# Mutating a minibinder against an SCP2 domain

The target is an SCP2 sterol-binding domain-containing protein from Actinomycetota, and the sequence used here may represent just one domain of it.

Target sequence: MPNPFLSDAWLDDAQKLGEEAPTPTGAAADLVLNIKIQDAPDGPKELNMQAGKFGRGLVDSAPTTVTIPYDVAKAMFIDGNPQAAMQAFMAGQIKVEGDMTKLMAMQSAGGPTPEQAAFQQKLKDITA

The site is largely helical and rich in methionine. One stretch of the target presents Pro82, Gln83, Met86, Phe89 and Met90, another presents Met100, Leu103 and Met104, and Ile94 and Val96 lie between them in the chain.

Starting binder, 80 residues: SREERILSAKAVFILILPYFRRFIKENSKAEIRRFFKELTGEELEEEEEEEEEEEEEERRFIMQFFRAYIRKTIRQLDNQ

Here is the predicted structure of the unmutated complex.
Amino acid sequence: MPNPFLSDAWLDDAQKLGEEAPTPTGAAADLVLNIKIQDAPDGPKELNMQAGKFGRGLVDSAPTTVTIPYDVAKAMFIDGNPQAAMQAFMAGQIKVEGDMTKLMAMQSAGGPTPEQAAFQQKLKDITA
Amino acid sequence: SREERILSAKAVFILILPYFRRFIKENSKAEIRRFFKELTGEELEEEEEEEEEEEEEERRFIMQFFRAYIRKTIRQLDNQ
Repeated sequence: MPNPFLSDAWLDDAQKLGEEAPTPTGAAADLVLNIKIQDAPDGPKELNMQAGKFGRGLVDSAPTTVTIPYDVAKAMFIDGNPQAAMQAFMAGQIKVEGDMTKLMAMQSAGGPTPEQAAFQQKLKDITA
Repeated sequence: SREERILSAKAVFILILPYFRRFIKENSKAEIRRFFKELTGEELEEEEEEEEEEEEEERRFIMQFFRAYIRKTIRQLDNQ
């Protein structure tokens, strides 16, 4: 049964899916992020992401924090809507703070692998 | 600091880079030009020669979006 993006039930389902996600290679394998989601319907969300797997809460080990509005995060991660992501970018709605060295290394990364695309579709399938 | 703000702008751009690539790959030049103008208020500079490879054209368009974003970021810092 699909759940609202970033609801408690959604997070439970998405985290289980993440355990089956492909292990990232290259620069992505070393990436550790804290993620703050603003303006979610039930309040702000705090997440971490380590090597493509996310969890609840912020972690002290993350050198980098990304802050994104809820609707923008849904457009990027669930809808795959490039225009919405680009609009949010140009409007300054996405913030990155901290040590950006690992994130800057991502600029040479290619597009999604077939396994990554399948994972994104599974996330979309669990989202209301 | 100003340096930190510029680095942050670059980092945000890298997060969004796959979406820029997808947009450019999936849309006509006319649509790209329209969206660039809508987002930035500036005119997209187009290749005058027809022999540019697709990947080079993609990088050139992406860099124009990035430069426009940086100009906007610097303008906002100057207005603080």

The binder's first helix makes most of the contacts, while its second and third helices meet the area around target Met86 and Met90. All structures and binding effects here are a model's predictions, presumably reasonable but not measured. Each mutant is built from the best design so far, the incumbent, and compared with it.

## Leu7Phe, Phe20Tyr, Phe35Leu and Leu39His

The mutant combining Leu7Phe, Phe20Tyr, Phe35Leu and Leu39His is predicted to bind much more weakly, so the starting design remains the incumbent.

On the binder's second helix, Phe35 and Leu39 together cover target Gln83, Met86, Gln87 and Met90, whereas their replacements reach only Met90. On the first helix, Phe7 adds target Met104, but Tyr20 loses target Phe89. Putting polar groups against a greasy patch may be costly, although four simultaneous mutations leave the cause open.

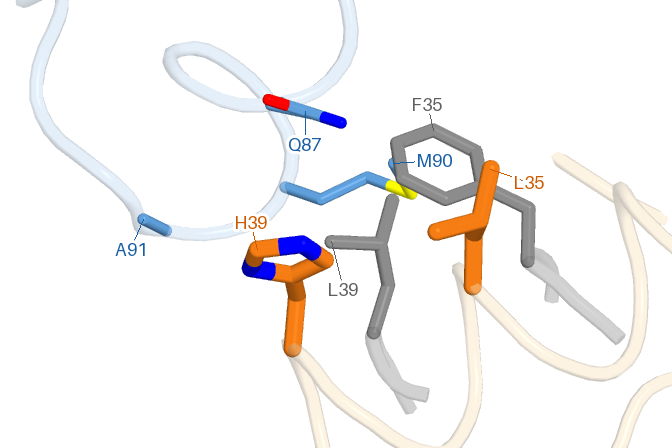
Leu39His and Phe35Leu near target Gln87, Met90 and Ala91, with the old binder laid onto the new pose, old side chains gray, new ones orange and target residues blue. Each close-up shows one of several predicted models, with close polar atoms joined by dashes; some don't hold up in repeat predictions, and the text doesn't count them.

## Tyr69Phe

Tyr69Phe leaves predicted binding about the same and is not kept. Either ring, projecting from the binder's third helix, rests against target Phe89 and Met90, which suggests that the tyrosine hydroxyl contributes little.

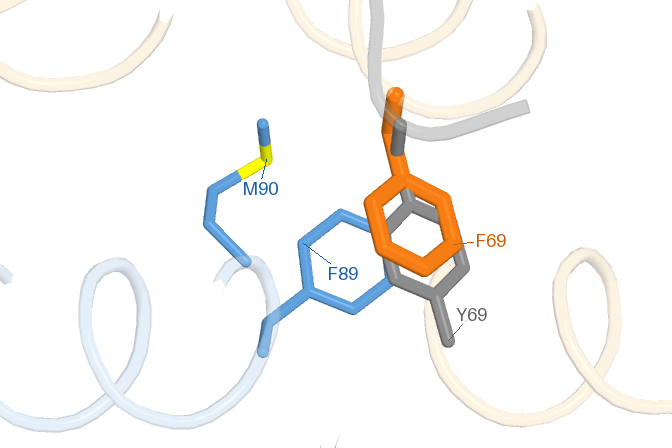
Tyr69Phe beside target Phe89 and Met90.

## Tyr69Arg

Tyr69Arg is predicted to stabilize the complex, and this mutant becomes the incumbent.

Arginine keeps the contacts with target Phe89 and Met90 and adds a hydrogen bond to the Phe89 backbone. Its hydrocarbon stem can lie along nonpolar side chains while its charged tip reaches a carbonyl oxygen. That combination probably outweighs the contacts lost between binder Ile14 and target Met106, and between binder Arg22 and target Pro82.

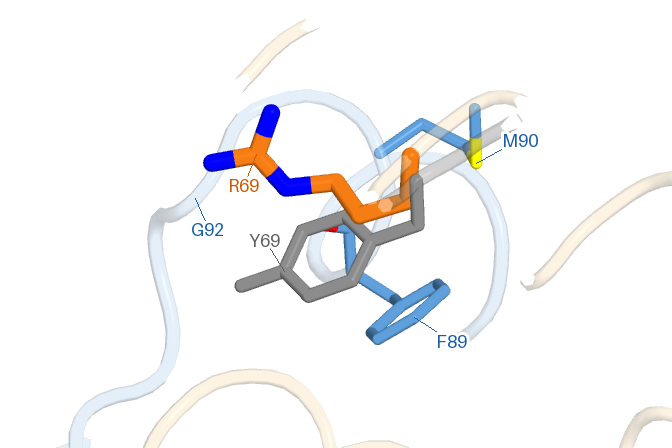
Tyr69Arg with target Phe89, Met90 and Gly92.

## Lys10Leu, Phe13Tyr, Phe23Gln and Phe66Ile

Together, Lys10Leu, Phe13Tyr, Phe23Gln and Phe66Ile give a mutant that is far inferior by the score, and all are dropped.

The model cannot place this binder reliably, so only the old contacts offer clues. Binder Lys10 meets target Met104, binder Phe13 and, marginally, Phe66 meet target Phe89, and binder Phe23 spans target Pro82, Gln83 and Met86. Added polarity at positions 13 and 23 could disturb that packing.

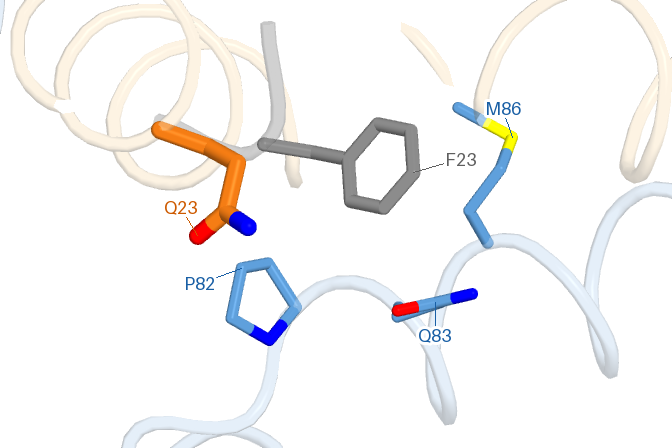
Phe23Gln with target Pro82, Gln83 and Met86.

## Ala9Val, Val12Trp, Leu39Val and Phe65Val

With Ala9Val, Val12Trp, Leu39Val and Phe65Val, the design is expected to be a much weaker binder, and the incumbent stands.

Binder Val9 makes fuller contact with target Phe89, but the bulky Trp12 loses valine's contacts with target Lys95 and Val96. The shortened side chains at binder positions 39 and 65 both let go of target Met86, and binder Lys72 loses its hydrogen bond to the target Met90 backbone. The mutant may be overfilled in one place and underfilled in another.

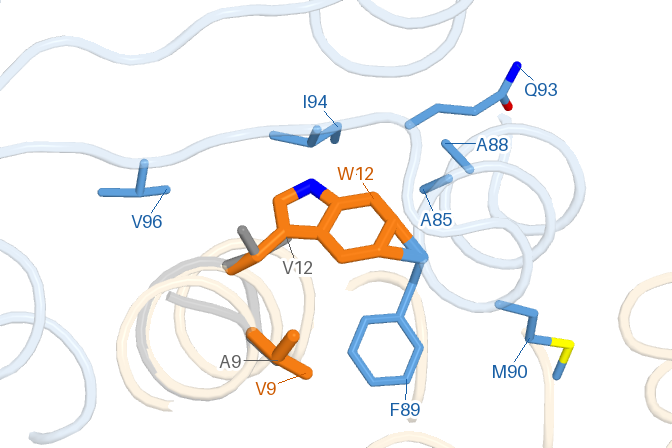
Val12Trp and Ala9Val among target residues including Phe89, Ile94 and Val96.

## Ser8Arg and Val12Ala

The Ser8Arg and Val12Ala mutant is predicted to bind more tightly, so both mutations join Tyr69Arg in the incumbent.

Binder position 8 trades a hydrogen bond to the target Val96 backbone for packing against target Met100. One helical turn along, Ala12 still meets target Phe89 and Ile94 but gives up Lys95 and Val96, while binder Ile16 gains target Met76. A smaller residue at 12 may let the helix settle more comfortably, though neither mutation is tested alone.

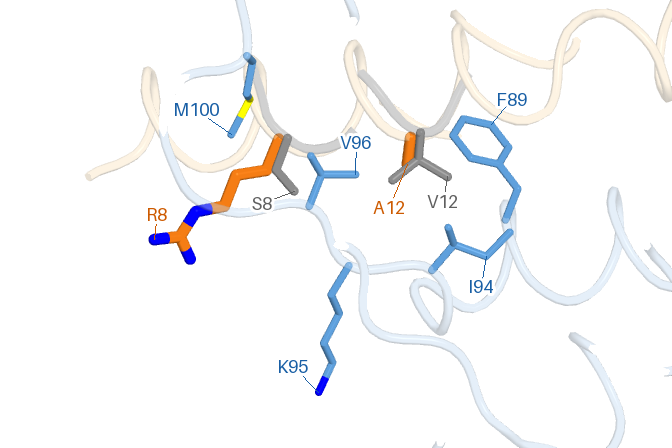
Val12Ala and Ser8Arg with target Phe89, Ile94, Lys95, Val96 and Met100.

## Ala12Gly, Tyr19Phe, Phe20Leu and Arg21Ala

Ala12Gly, Tyr19Phe, Phe20Leu and Arg21Ala are together predicted to destabilize the complex greatly and are discarded.

Each removes something from the binder's first helix. Gly12 only grazes the target, and glycine also tends to loosen helices. Phe19 retains the ring contacts but lacks the hydroxyl that bonds to the target Met76 backbone. Leu20 no longer reaches target Phe89, and Ala21 loses a light touch on target Ala109 and Gly110. Any of these losses could contribute.

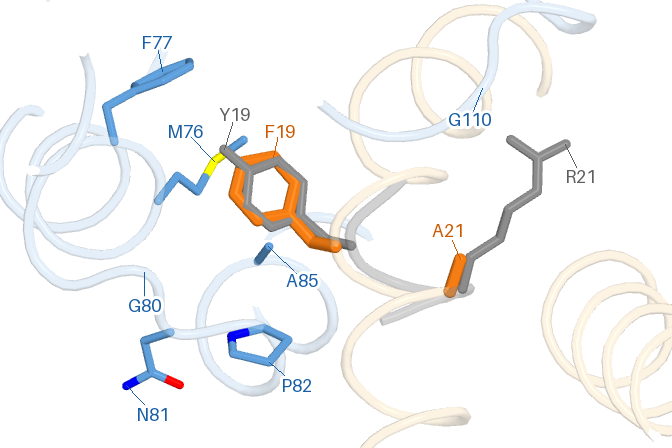
Tyr19Phe and Arg21Ala with target residues including Met76, Pro82, Ala85 and Gly110.

## Lys10Arg and Phe35Val

Pairing Lys10Arg with Phe35Val makes little difference to the score, and the incumbent stays.

Binder Arg10 lies against target Met104 as lysine does. Binder Val35 only brushes target Gln83 and Met86, where phenylalanine packs fully. A large ring at position 35 therefore seems dispensable, a reminder that a visible contact need not be an important one.

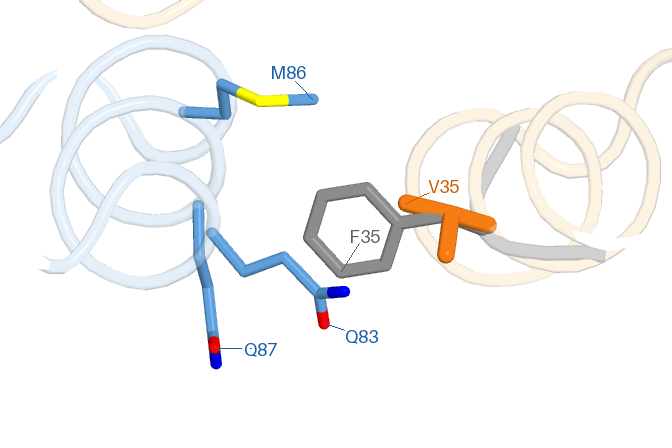
Phe35Val near target Gln83, Met86 and Gln87.

## Ile14Leu and Phe23Ile

Much weaker binding is predicted for Ile14Leu with Phe23Ile, so neither is carried forward.

Binder Leu14 keeps target Met104 but loses Met106. Binder Ile23 touches the same residues as the ring it replaces, although binder Phe35 loses target Met86. These modest changes do not readily explain so large a drop. Side-chain shape may matter here even when the partners stay the same.

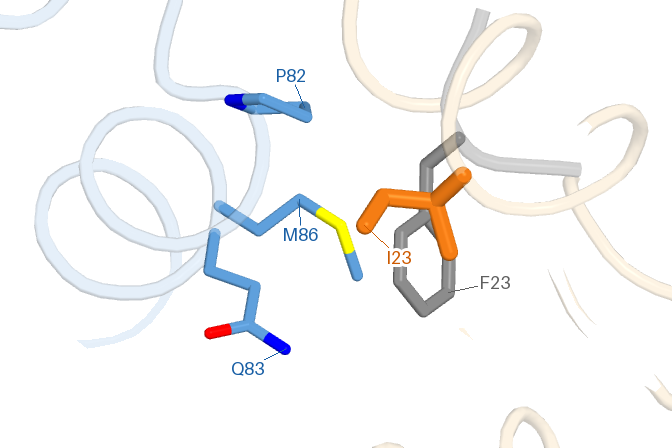
Phe23Ile beside target Pro82, Gln83 and Met86.

## Ile14Val and Glu58Met

The mutant with Ile14Val and Glu58Met is expected to bind about as well as the incumbent and does not replace it.

Although smaller, binder Val14 keeps target Met104 and Met106 and adds Gln107, while binder Leu7 loses target Met104. Position 58, on the third helix, has no lasting contact in either form. Valine branches close to the backbone, as isoleucine does, which may be why it fits.

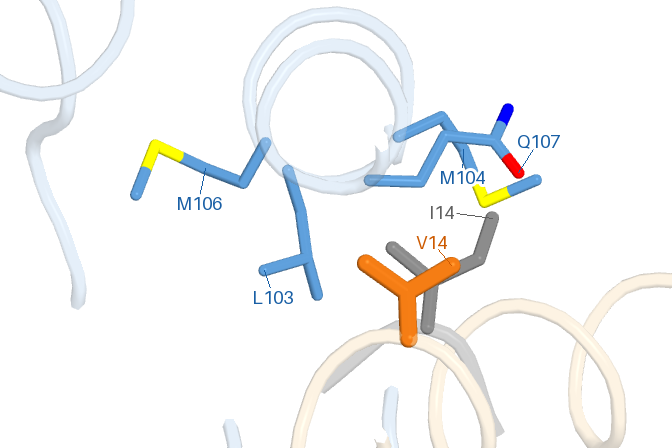
Ile14Val with target Leu103, Met104, Met106 and Gln107.

## Lys10Arg, Phe13Tyr, Ala68Asp and Arg69His

Combining Lys10Arg, Phe13Tyr, Ala68Asp and Arg69His yields a far inferior design by the score, which is set aside.

No reliable binding arrangement emerges. Histidine may be too short to reproduce binder Arg69's bond to the target Phe89 backbone, and binder Asp68 would put a charge near target Met90. Phe13Tyr also appears in the earlier mutant that the model cannot place, which makes it a suspect without isolating it.

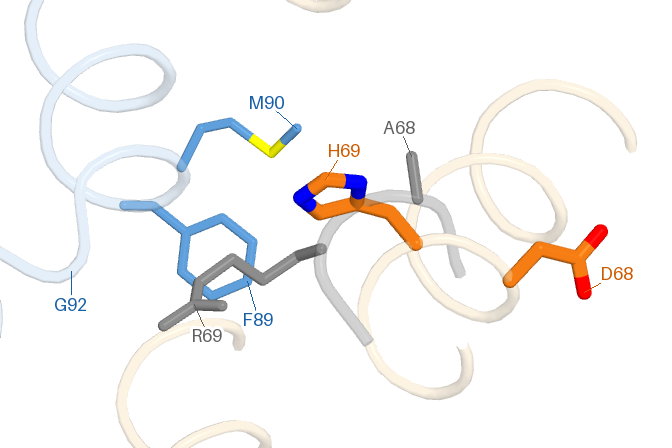
Arg69His and Ala68Asp with target Phe89, Met90 and Gly92.

## Phe65Met

Phe65Met alone is predicted to weaken binding, so phenylalanine stays.

This third-helix side chain switches from target Met86 to Met90, and binder Phe61 picks up contact with target Met86. Here the loss can be assigned to a single position. A broad, rigid ring probably suits the target's methionine better than a flexible chain does, since sulfur interacts favorably with aromatic rings.

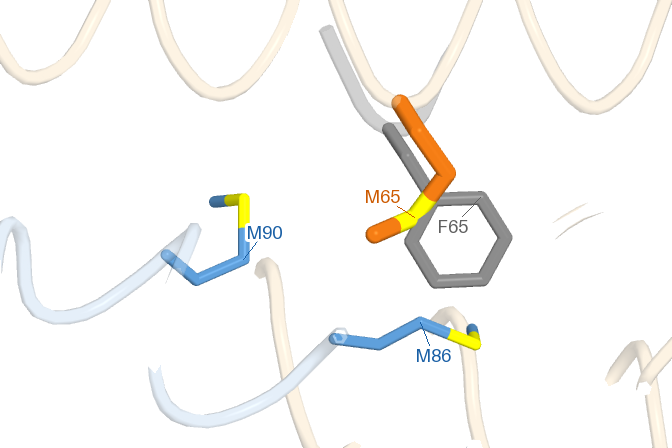
Phe65Met near target Met86 and Met90.

## Arg8Ala, Ala12Val, Arg69Phe and Lys72Leu

Arg8Ala, Ala12Val, Arg69Phe and Lys72Leu are expected to make a much weaker binder, leaving the incumbent in place.

Binder Phe69 and Leu72 have no side-chain donors, so the hydrogen bonds to the target backbone at Phe89 and Met90 disappear. The binder shifts: its Arg5 now bonds to the target Phe89 backbone, and its Ala11 leaves target Val96 and Met100. Even on a greasy site, polar anchors may help fix the binder's position.

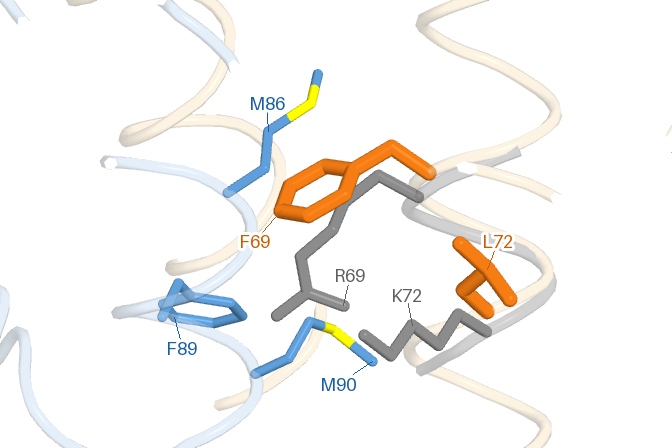
Arg69Phe and Lys72Leu near target Met86, Phe89 and Met90, with the old binder laid onto the new pose.

## Glu57Lys

Glu57Lys has essentially no effect on predicted binding and is not adopted. Neither side chain at this third-helix position makes steady contact with the target, which probably explains why reversing the charge matters so little.

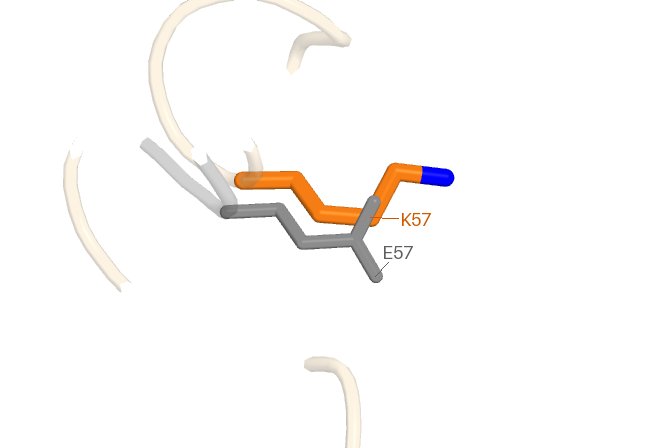
Glu57Lys, with no target residue close enough to be drawn.

## Lys10Arg

On its own, Lys10Arg scores about level with the incumbent, and lysine is retained. Both residues offer a long stem to target Met104 and end in a positive charge, so they appear interchangeable. Binder Leu15 gains contact with target Leu103, without evident benefit.

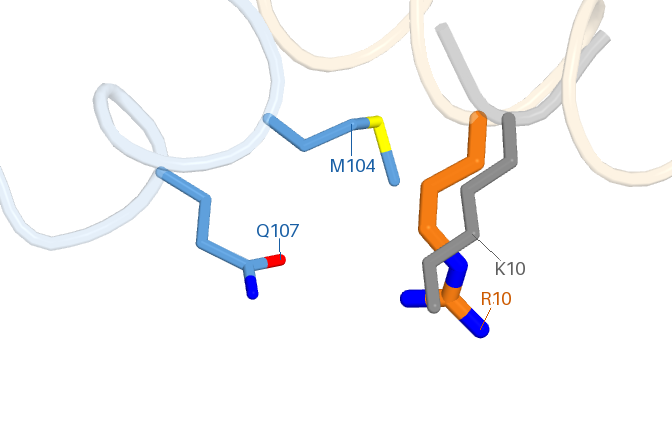
Lys10Arg beside target Met104 and Gln107.

## Pro18Thr and Leu39Tyr

The pair Pro18Thr and Leu39Tyr is predicted to destabilize the complex substantially and is rejected.

Binder Thr18 merely skims target Gly110. Binder Tyr39 forms a hydrogen bond to target Gln87 but gives up leucine's packing against target Met86 and Met90. A bond to a side chain that water could also satisfy is probably poor compensation, although the proline replacement may share responsibility.

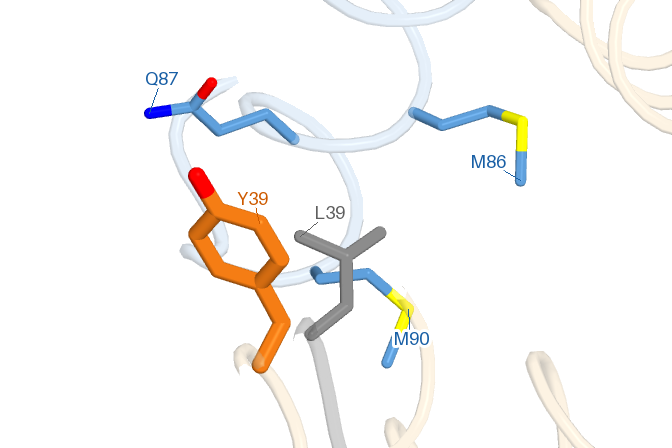
Leu39Tyr with target Met86, Gln87 and Met90.

## Ile14Val, Ile16Thr, Arg22Lys and Phe66Leu

The mutant carrying Ile14Val, Ile16Thr, Arg22Lys and Phe66Leu is predicted to bind more tightly and becomes the incumbent.

Binder Val14 adds target Leu103 and Gln107, and binder Leu15 also reaches target Leu103. Binder Lys22 preserves the hydrogen bond to the target Gly80 backbone and adds packing against Pro82. Binder Thr16 keeps target Phe89 but loses Met76, while binder position 66 remains peripheral. Closer packing along the first helix may explain the gain. Since Ile14Val brings no improvement alongside Glu58Met, the other mutations or their combination probably matter.

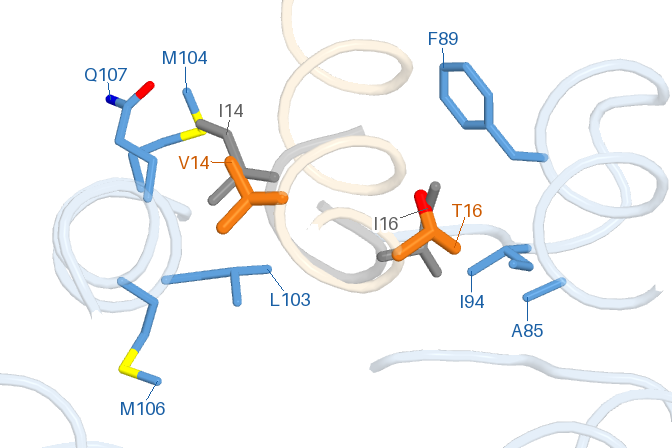
Ile14Val and Ile16Thr among target residues including Phe89, Leu103, Met104 and Gln107.

## Arg8Val, Ala9Ile, Leu15Trp and Thr40Gln

After Arg8Val, Ala9Ile, Leu15Trp and Thr40Gln, the design is far inferior by the score, and none is kept.

Binder Trp15 reaches a wider hydrophobic group, target Leu33, Val66, Met76, Phe77 and Ile94. However, binder positions 14 and 15 both lose target Leu103, binder Thr16 loses target Phe89, and binder Leu39 loses target Met86. Binder Ile9 packs more fully against target Phe89, while positions 8 and 40 keep their partners. The added bulk may gain local contacts at the expense of the overall fit.

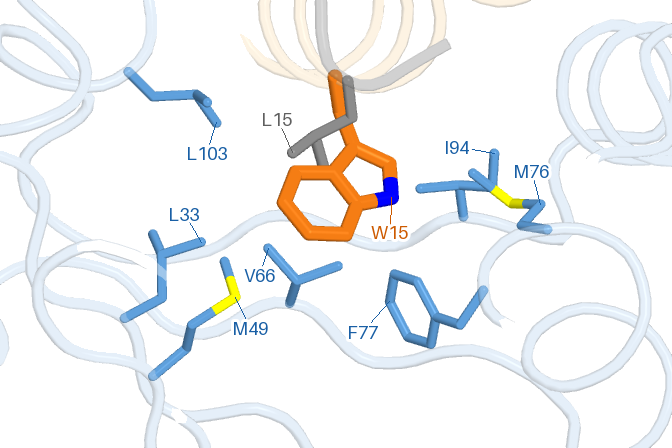
Leu15Trp among target residues including Leu33, Val66, Met76, Phe77 and Ile94.

## Arg8Lys and Phe23Tyr

Arg8Lys with Phe23Tyr leaves the predicted stability of the complex roughly unchanged, and the incumbent holds.

Binder Lys8 stays against target Met100 and adds a salt bridge to target Glu97, which may be worth little in competition with water. Binder Tyr23 preserves the ring's contacts with target Pro82, Gln83 and Met86, suggesting room for a hydroxyl.

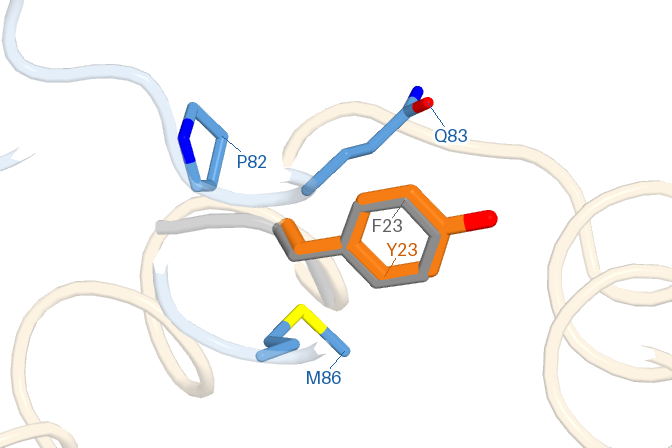
Phe23Tyr beside target Pro82, Gln83 and Met86.

## The resulting design

The best design carries Ser8Arg, Val12Ala, Ile14Val, Ile16Thr, Arg22Lys, Phe66Leu and Tyr69Arg. It is far superior to the start by the score, and its interface is predicted with confidence.

Final sequence: SREERILRAKAAFVLTLPYFRKFIKENSKAEIRRFFKELTGEELEEEEEEEEEEEEEERRFIMQFLRARIRKTIRQLDNQ

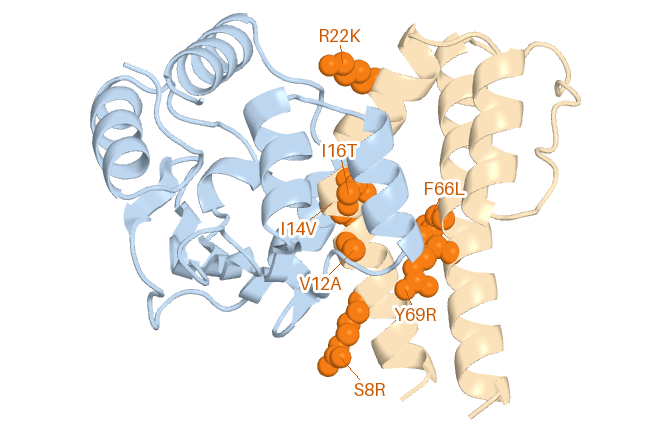
The whole final complex, with the target pale blue, the binder pale orange and side chains that differ from the start as orange spheres.

## What this target wants from a binder

The predictions favor a closely fitted first helix, with alanine at binder position 12 against target Phe89 and Ile94, valine or isoleucine at 14 against target Met104 and Met106, and leucine at 15 against target Val66 and Leu103. Around target Met86, Phe89 and Met90, they favor binder phenylalanines at 13, 20 and 65, an aromatic ring at 23 and leucine at 39. Of these preferences, only Phe65 rests on a single mutation.

They also favor hydrogen bonds to the target's backbone. Binder Arg69, bonding to target Phe89, is the clearest case, and binder Tyr19, Lys22 and Lys72 bond to target Met76, Gly80 and Met90 respectively. In the final design, binder Arg21 also bonds to the backbone of target Gln107 and Ala109. Either lysine or arginine suits binder positions 8 and 10, and positions 57 and 58 appear tolerant.

The changes to avoid, judging mostly from combined mutations, are tryptophan at 12 or 15, glycine at 12, tyrosine at 13, loss of the ring at 23 or 65, replacement of Phe20 or Leu39, and nonpolar substitutes for the side chains that bond to the target's backbone.